# Mutational analysis of a minibinder against 8-oxo-dGTP diphosphatase

The target was 8-oxo-dGTP diphosphatase from Actinomycetes.

Target sequence: MVGAAIVLDGRVLACARTHPPGAAGKWEFPGGKVESGETETDALIRECREELGVAITVGDRVGPDQPLGHGRSVLRVYLAGLLGPAQPTALEHSALRWLAADELDQVTWLPADRPIVAELRPLLHAGSRRHDG

Starting binder sequence: MKEVKFKVNLYVKIKGKIYLVKTLNVYIPKDYYDKLERAKKQKISKEKRKEFYKEFRRAISSLASLIINKVRKKYKNFKNPKFFFRVKPQ

Predicted starting complex, target first:
Amino acid sequence: MVGAAIVLDGRVLACARTHPPGAAGKWEFPGGKVESGETETDALIRECREELGVAITVGDRVGPDQPLGHGRSVLRVYLAGLLGPAQPTALEHSALRWLAADELDQVTWLPADRPIVAELRPLLHAGSRRHDG
Amino acid sequence: MKEVKFKVNLYVKIKGKIYLVKTLNVYIPKDYYDKLERAKKQKISKEKRKEFYKEFRRAISSLASLIINKVRKKYKNFKNPKFFFRVKPQ
Repeated sequence: MVGAAIVLDGRVLACARTHPPGAAGKWEFPGGKVESGETETDALIRECREELGVAITVGDRVGPDQPLGHGRSVLRVYLAGLLGPAQPTALEHSALRWLAADELDQVTWLPADRPIVAELRPLLHAGSRRHDG
Repeated sequence: MKEVKFKVNLYVKIKGKIYLVKTLNVYIPKDYYDKLERAKKQKISKEKRKEFYKEFRRAISSLASLIINKVRKKYKNFKNPKFFFRVKPQ
């Protein structure tokens, strides 16, 4: 399992799950399963196109490997940049948010994502003037 | 091939001297790379070529800025460190 921490202007993109019922309304990094014949970076590029309608650059890992399914699989998250002018569209998620460092706690993250969010926080910028009210 | 790998060198300049901070591996979609290569080789408008390179550099800059933020404290005792990156040729 791979996820993309897509960053723009010091903010990261968070995506709200629609299903299953236990995950609905909780937030994650976009991504999915690595398919046969794919590298992890190929899978991220494909998943972001399918889920958000955008192209990405894929960079370094961020955060620890997170065990999933009682240790049967692992979540790995990569930093990513947004390529091109297209804005992310919620094609499979119920909502999208660009979060600054001090905004990360405004959403409820899935448990596996929380240690990765903790490592992201010191890398991100504080809330922008657009959000200072 | 579904992706293309680039190497990006992140540097810091201090008192006129340049130091390598980190080399990044950055992956982009193959179809995006092919568009960039066509823009370099074909007679398309200069404005369109500038737009493609601006988008590419913006995405890399977003990644580099996080690394700079992570490492900035290592250089806090130097006056006016200036960070920049270079994309290595394919």

All structures and effects on binding were computational predictions rather than measurements.

1. The mutations K22E and N69Q were predicted to leave the stability of the complex unchanged, so the starting design remained the current lead. Binder Lys22 had only grazed target Asp60, and glutamate placed a like charge beside it. On the binder's second helix, Asn69 had hydrogen-bonded to the backbone of target Pro122 and Leu123, whereas glutamine simply rested against Leu123. The contacts did not explain why these changes were tolerated.

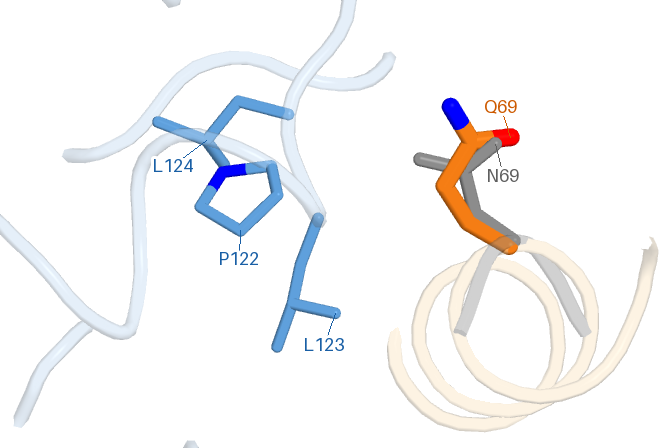
N69Q beside target Pro122, Leu123 and Leu124, with the old side chain in gray, the new one in orange and target residues in blue. In every panel, a dashed line is a polar contact in that particular model; the text goes by what most predictions agree on, which may be fewer bonds.

2. P29Q was predicted to destabilize the complex. Pro29, on the binder's second strand, had lain against target Ile45, Arg49 and Leu83, of which glutamine kept only Ile45. The salt bridge from binder Asp31 to target Arg49 also disappeared, suggesting that the longer side chain disturbed its surroundings.

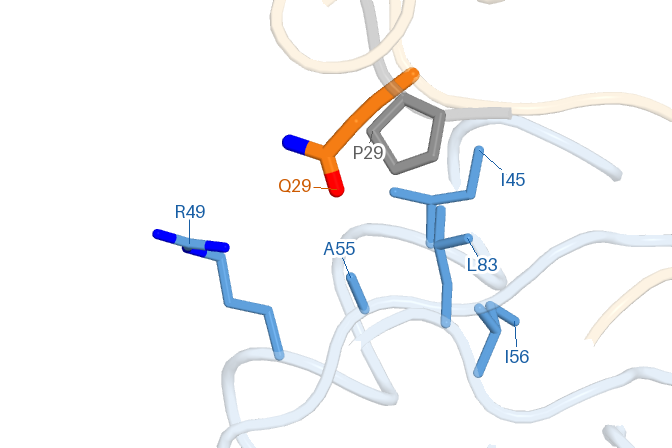
P29Q beside target Ile45, Arg49 and Leu83.

3. With L24Y, V26L and P29M, the design was expected to be a much weaker binder. Along the binder's second strand, residue 24 still only brushed target Asp60, and residue 26 still met target Thr57. Met29 lost target Leu83, and binder Asp31 again lost its salt bridge. This resemblance to trial 2 pointed to position 29, although the other mutations may have contributed.

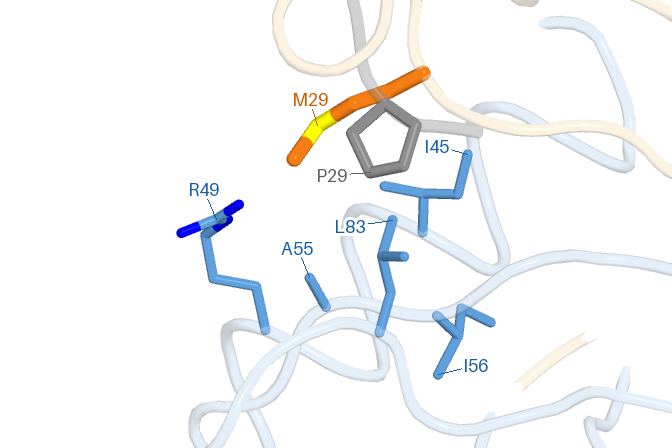
P29M with target Ile45, Arg49 and Leu83.

4. Together, E3W and Y27W were predicted to destabilize the complex. On the binder's first strand, Trp3 removed a negative charge near target Asp42 but gave up a hydrogen bond to target Thr41. Binder Trp27 retained the tyrosine's contacts with target Thr41 and Val58 and added Gly59. Binder Pro29 lost touch with target Arg49, so the bulky rings may have been accommodated at a cost nearby.

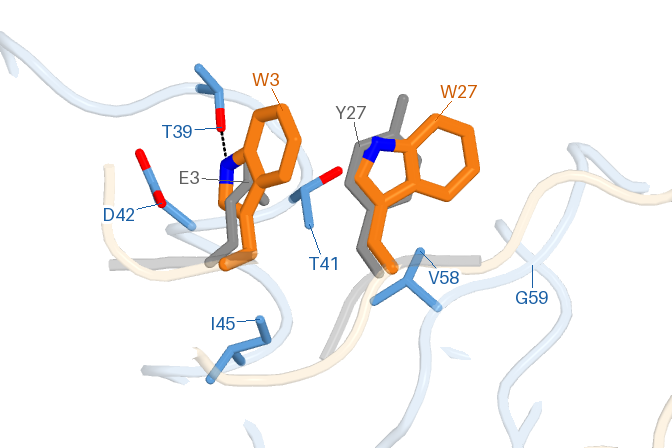
E3W and Y27W among target Thr39, Thr41, Asp42, Val58 and Gly59.

5. Combining Y32I with R58T was expected to give a weaker binder. Residue 32, in the binder's first helix, still touched target Leu83, but binder Pro29 no longer did. Binder residue 58 had no lasting contact with the target in either form. An aromatic ring at position 32 may help organize the packing around Leu83, though neither mutation was tested alone.

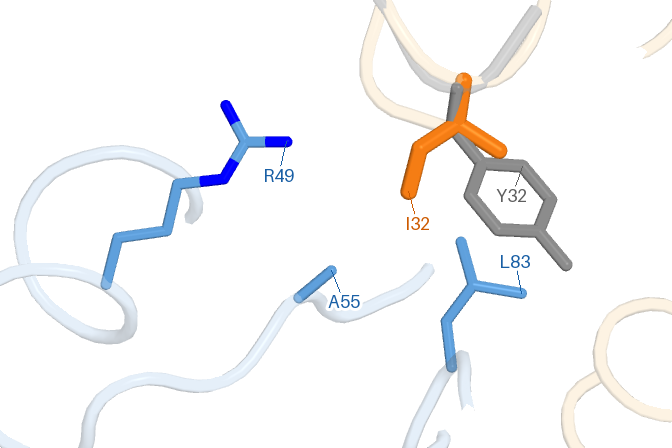
Y32I near target Arg49, Ala55 and Leu83.

6. E3T and L66V were predicted to stabilize the complex, and both entered the current lead. Binder Glu3 had held its negative charge close to target Asp42; the neutral threonine hydrogen-bonded to that residue and lay against target Thr41 and Ile45. Binder Val66 kept the leucine's hydrophobic partners, target Val7, Leu79 and Leu123. Elsewhere, binder Met1 reached target Ile45 and Arg49, and binder Ser62 bonded to the backbone of target Val7. Relief of charge repulsion was a plausible cause, but the two mutations were not separated.

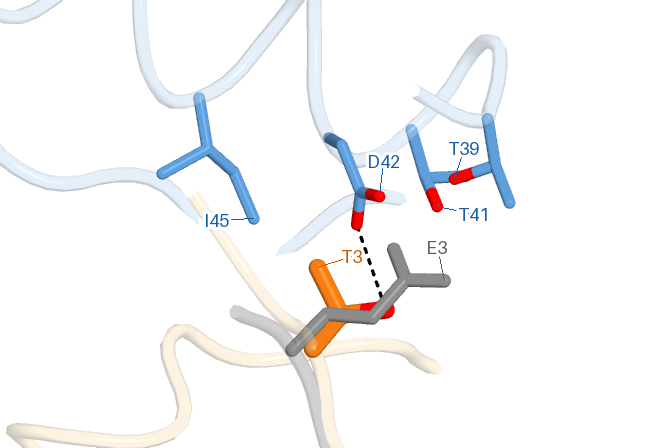
E3T beside target Thr39, Thr41, Asp42 and Ile45.

7. Y27Q, P29D and L63T made no appreciable difference to predicted stability and were not kept. Binder Gln27 traded packing against target Val58 for a hydrogen bond to Thr41, while preserving the backbone bond to Val58. Binder Asp29 only skimmed target Ile45 and Arg49, and binder Thr63 retained target Leu79 and Ala80. Unlike in the earlier proline replacements, the salt bridge of binder Asp31 survived, which may explain the tolerance.

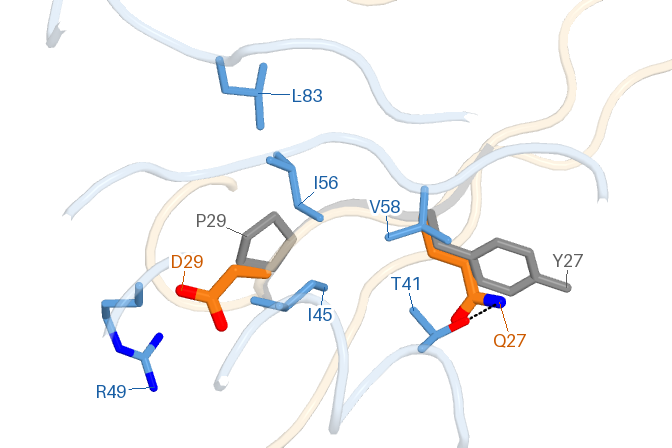
Y27Q and P29D with target Thr41, Ile45, Arg49 and Val58.

8. The N25D variant was expected to bind about as well as the current lead, which was retained. Both asparagine and aspartate at this binder strand position made only glancing contact with target Val58, Gly59 and Asp60, probably too little for the new charge to matter.

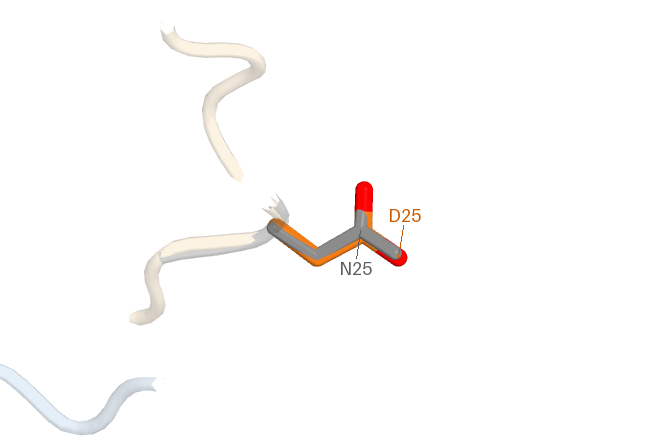
N25D, with no target residue near enough to be drawn.

9. K22G, S65D and V66K were predicted to destabilize the complex severely. In the current lead, binder Lys22 formed a salt bridge with target Asp60, which glycine abolished. Binder Asp65 scarcely reached the target, while Lys66 lost target Val7 and Leu79, and binder Asn69 and Lys70 came away from target Leu123. A charge on this hydrophobic patch probably compounded the loss of the salt bridge.

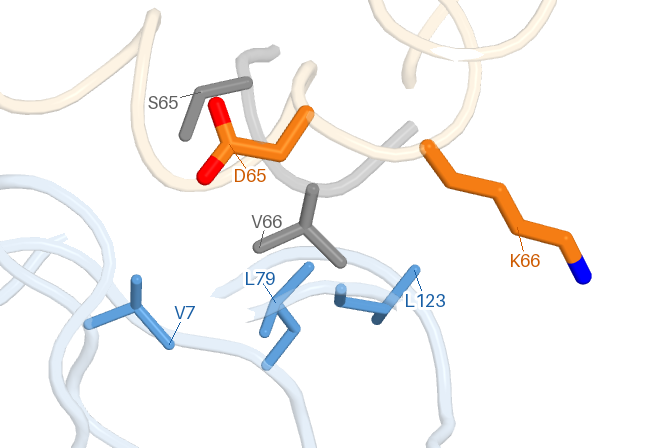
V66K and S65D near target Val7, Leu79 and Leu123.

10. V66Y with N69G was expected to yield a far weaker binder. Binder Tyr66 reached target Val62 and Leu120 but left Val7, and binder Gly69 lost the asparagine's hydrogen bond to the backbone of target Leu123. The ring may have been too large for the site, and glycine may have loosened the helix.

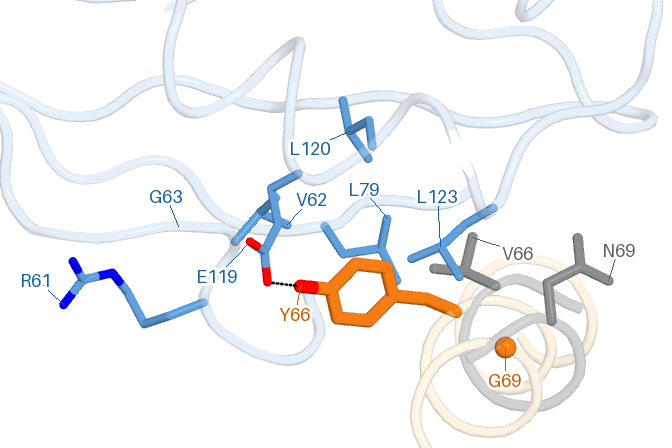
V66Y and N69G among target Val62, Leu79, Leu120 and Leu123.

11. E55D was predicted to be neutral and was not adopted. The shorter acid, on the binder's second helix, lay against target Gly84 just as glutamate had. A new contact between binder Phe56 and target Leu83 brought no evident benefit.

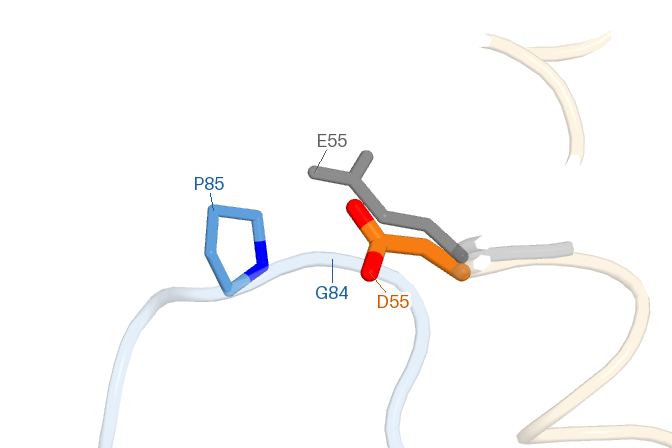
E55D beside target Gly84 and Pro85.

12. Y27R, Y32I and V66F were predicted to destabilize the complex greatly. Binder Arg27 lost side-chain contact with target Val58, and Ile32 again coincided with binder Pro29 leaving target Leu83. Binder Phe66 added target Leu120 and Leu124, yet the hydrogen bond from binder Ser62 to target Val7 was lost. As in trial 10, a ring at position 66 touched more of the target in a poorer design, although its own share was uncertain.

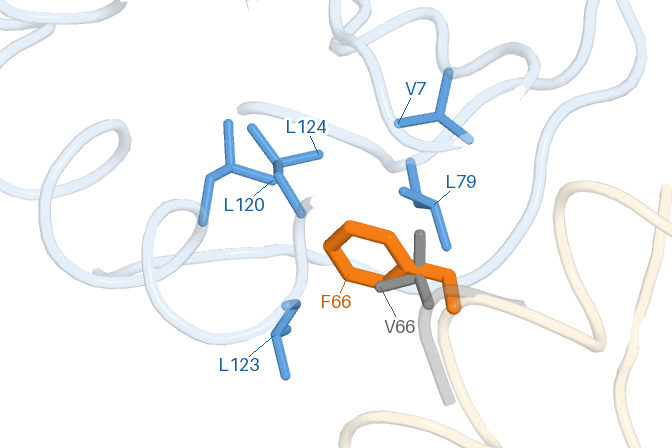
V66F with target Val7, Leu79, Leu120, Leu123 and Leu124.

13. Y27R alone was expected to make a weaker binder. Arginine preserved the backbone hydrogen bond to target Val58 but not the tyrosine's packing against it. Glutamine had lost that packing too in the neutral trial 7, so indirect effects may have mattered, such as the broken salt bridge between binder Lys22 and target Asp60. The penalty was smaller than in trial 12, implying that the other mutations there had added harm.

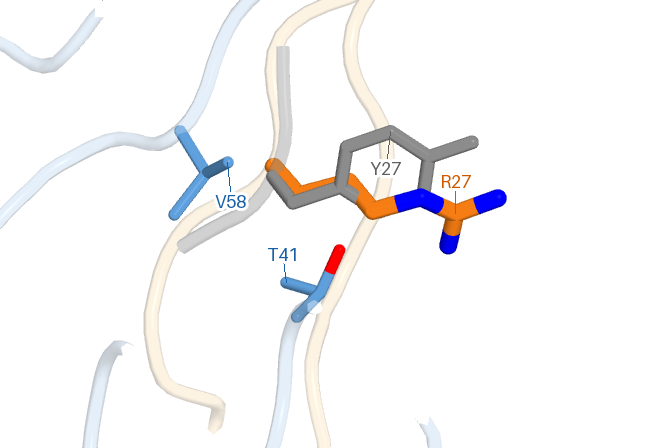
Y27R beside target Thr41 and Val58.

14. On its own, K22G was predicted to destabilize the complex. The salt bridge to target Asp60 vanished, as did the contact of binder Met1 with target Arg49. Glutamate had been tolerated here in trial 1, before the bridge had formed, so the cost could reflect either the lost charge pair or glycine's flexibility within a strand.

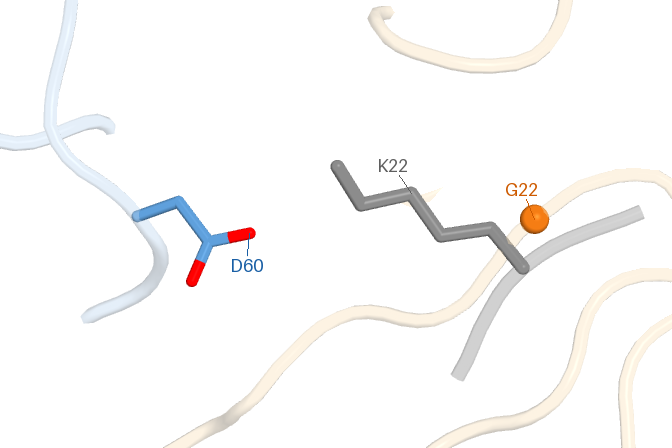
K22G beside target Asp60.

15. The design carrying E55D and N69D was expected to be a much weaker binder. Binder Asp55 still met target Gly84 and had been neutral alone, which implicated N69D. Aspartate bonded to target His125 but lost the hydrogen bond to the backbone of target Leu123, presumably because it lacks asparagine's amide donor. Binder Ser62 also lost its bond to target Val7. Since glutamine had given up the Leu123 bond harmlessly in trial 1, the negative charge was the likelier problem.

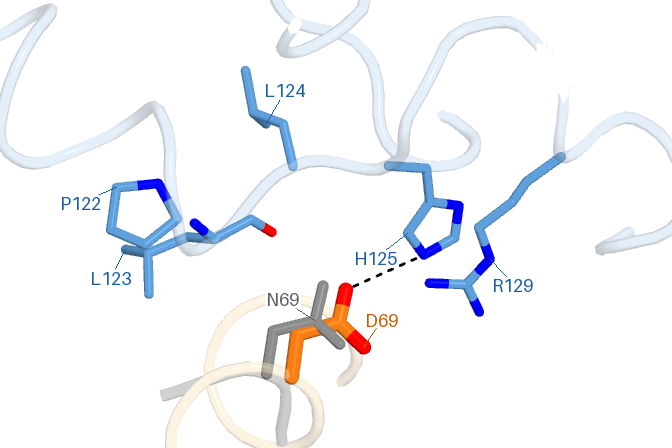
N69D near target Pro122, Leu123 and His125.

16. L24V, V26I and A59K were predicted to destabilize the complex markedly. Binder Val24 settled against target Asp60, but Ile26 and Lys59 both lost contact with target Thr57. The lysine, on the binder's second helix, bonded instead to the backbone of target Gly84, while binder Ser62 shifted from target Val7 to Leu8 and Asp9. A long side chain in place of alanine may have displaced the helix, though no variant isolated it.

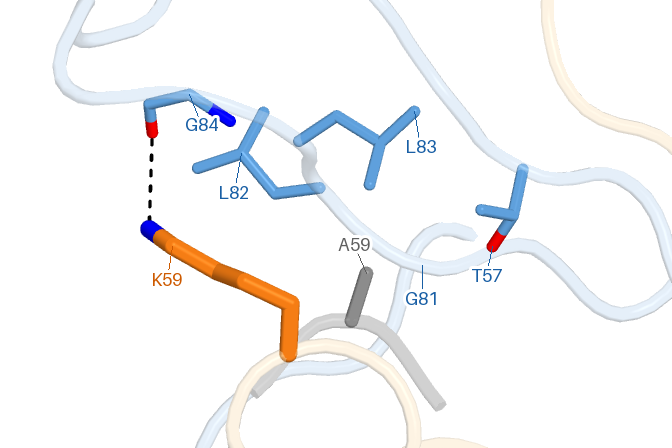
A59K among target Thr57, Gly81, Leu83 and Gly84.

17. L63I was predicted to stabilize the complex and was carried into the current lead. Leucine, on the binder's second helix, had contacted target Leu79 and Ala80. Isoleucine kept both and added Thr57 and Gly59 on a neighboring target strand. Branching closer to the backbone apparently let a side chain of the same size cover both strands.

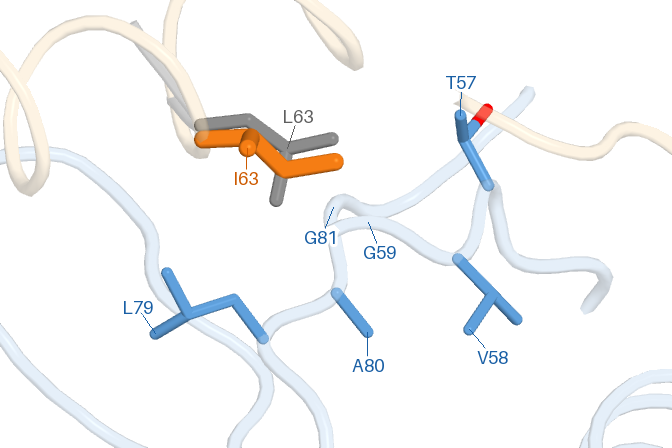
L63I with target Thr57, Gly59, Leu79 and Ala80.

18. With I28V, Y32F and A59S, the design was expected to be a stronger binder and became the current lead. Binder Ala59 had rested against target Gly81 and Leu83; serine kept Leu83 and hydrogen-bonded to target Thr57 and the backbone of Gly81 and Leu82. Binder Phe32 preserved an aromatic contact with Leu83, while the smaller Val28 largely withdrew from Thr57 and Leu83. The new hydrogen bonds offered a plausible explanation, but the gain could be assigned only to the three mutations together.

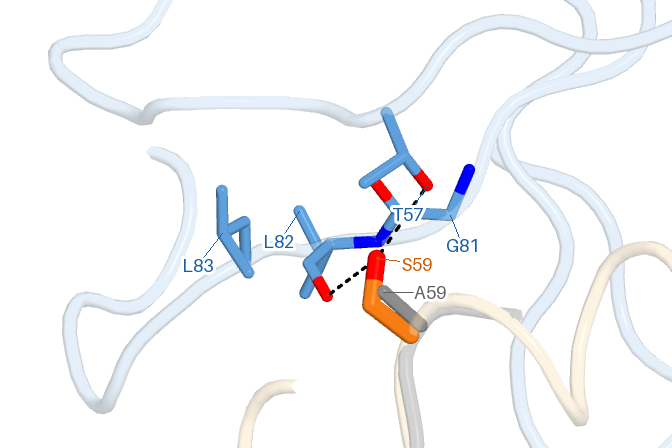
A59S beside target Thr57, Gly81, Leu82 and Leu83.

The best design overall carried E3T, I28V, Y32F, A59S, L63I and L66V. It was expected to be a far stronger binder than the starting design, and its interface was predicted with confidence.

Final binder sequence: MKTVKFKVNLYVKIKGKIYLVKTLNVYVPKDFYDKLERAKKQKISKEKRKEFYKEFRRSISSIASVIINKVRKKYKNFKNPKFFFRVKPQ

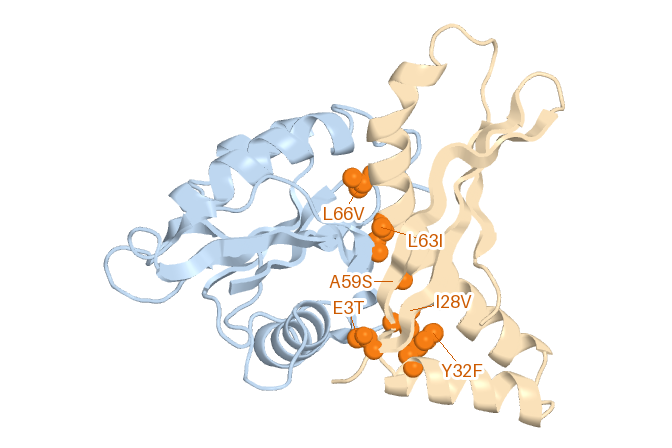
The final complex, with the target in pale blue, the binder in pale orange and side chains that differ from the start as orange spheres.

Against this target, the predictions favored a binder helix bearing compact side chains: isoleucine at 63 spanning target Thr57 and Leu79, valine at 66 on the hydrophobic patch of target Val7, Leu79 and Leu123, and a neutral amide at 69 beside Leu123. Serines at 59 and 62 supplied hydrogen bonds to the target backbone. On the binder's strands, the preferred residues were threonine at 3 near target Asp42 and Ile45, lysine at 22 opposite target Asp60, and tyrosine at 27, paired through its backbone with target Val58. Binder Pro29 and an aromatic residue at 32 covered target Leu83, while binder Asp31 paired with target Arg49.

The predictions disfavored glycine at binder position 22, arginine at 27 and glutamine at 29, each tested alone. With less certainty, because the mutations came in combinations, they also argued against methionine at 29, isoleucine at 32, lysine at 59, lysine or aromatic rings at 66, and aspartate or glycine at 69. Overall, they favored a close fit and well-matched polar groups over added bulk.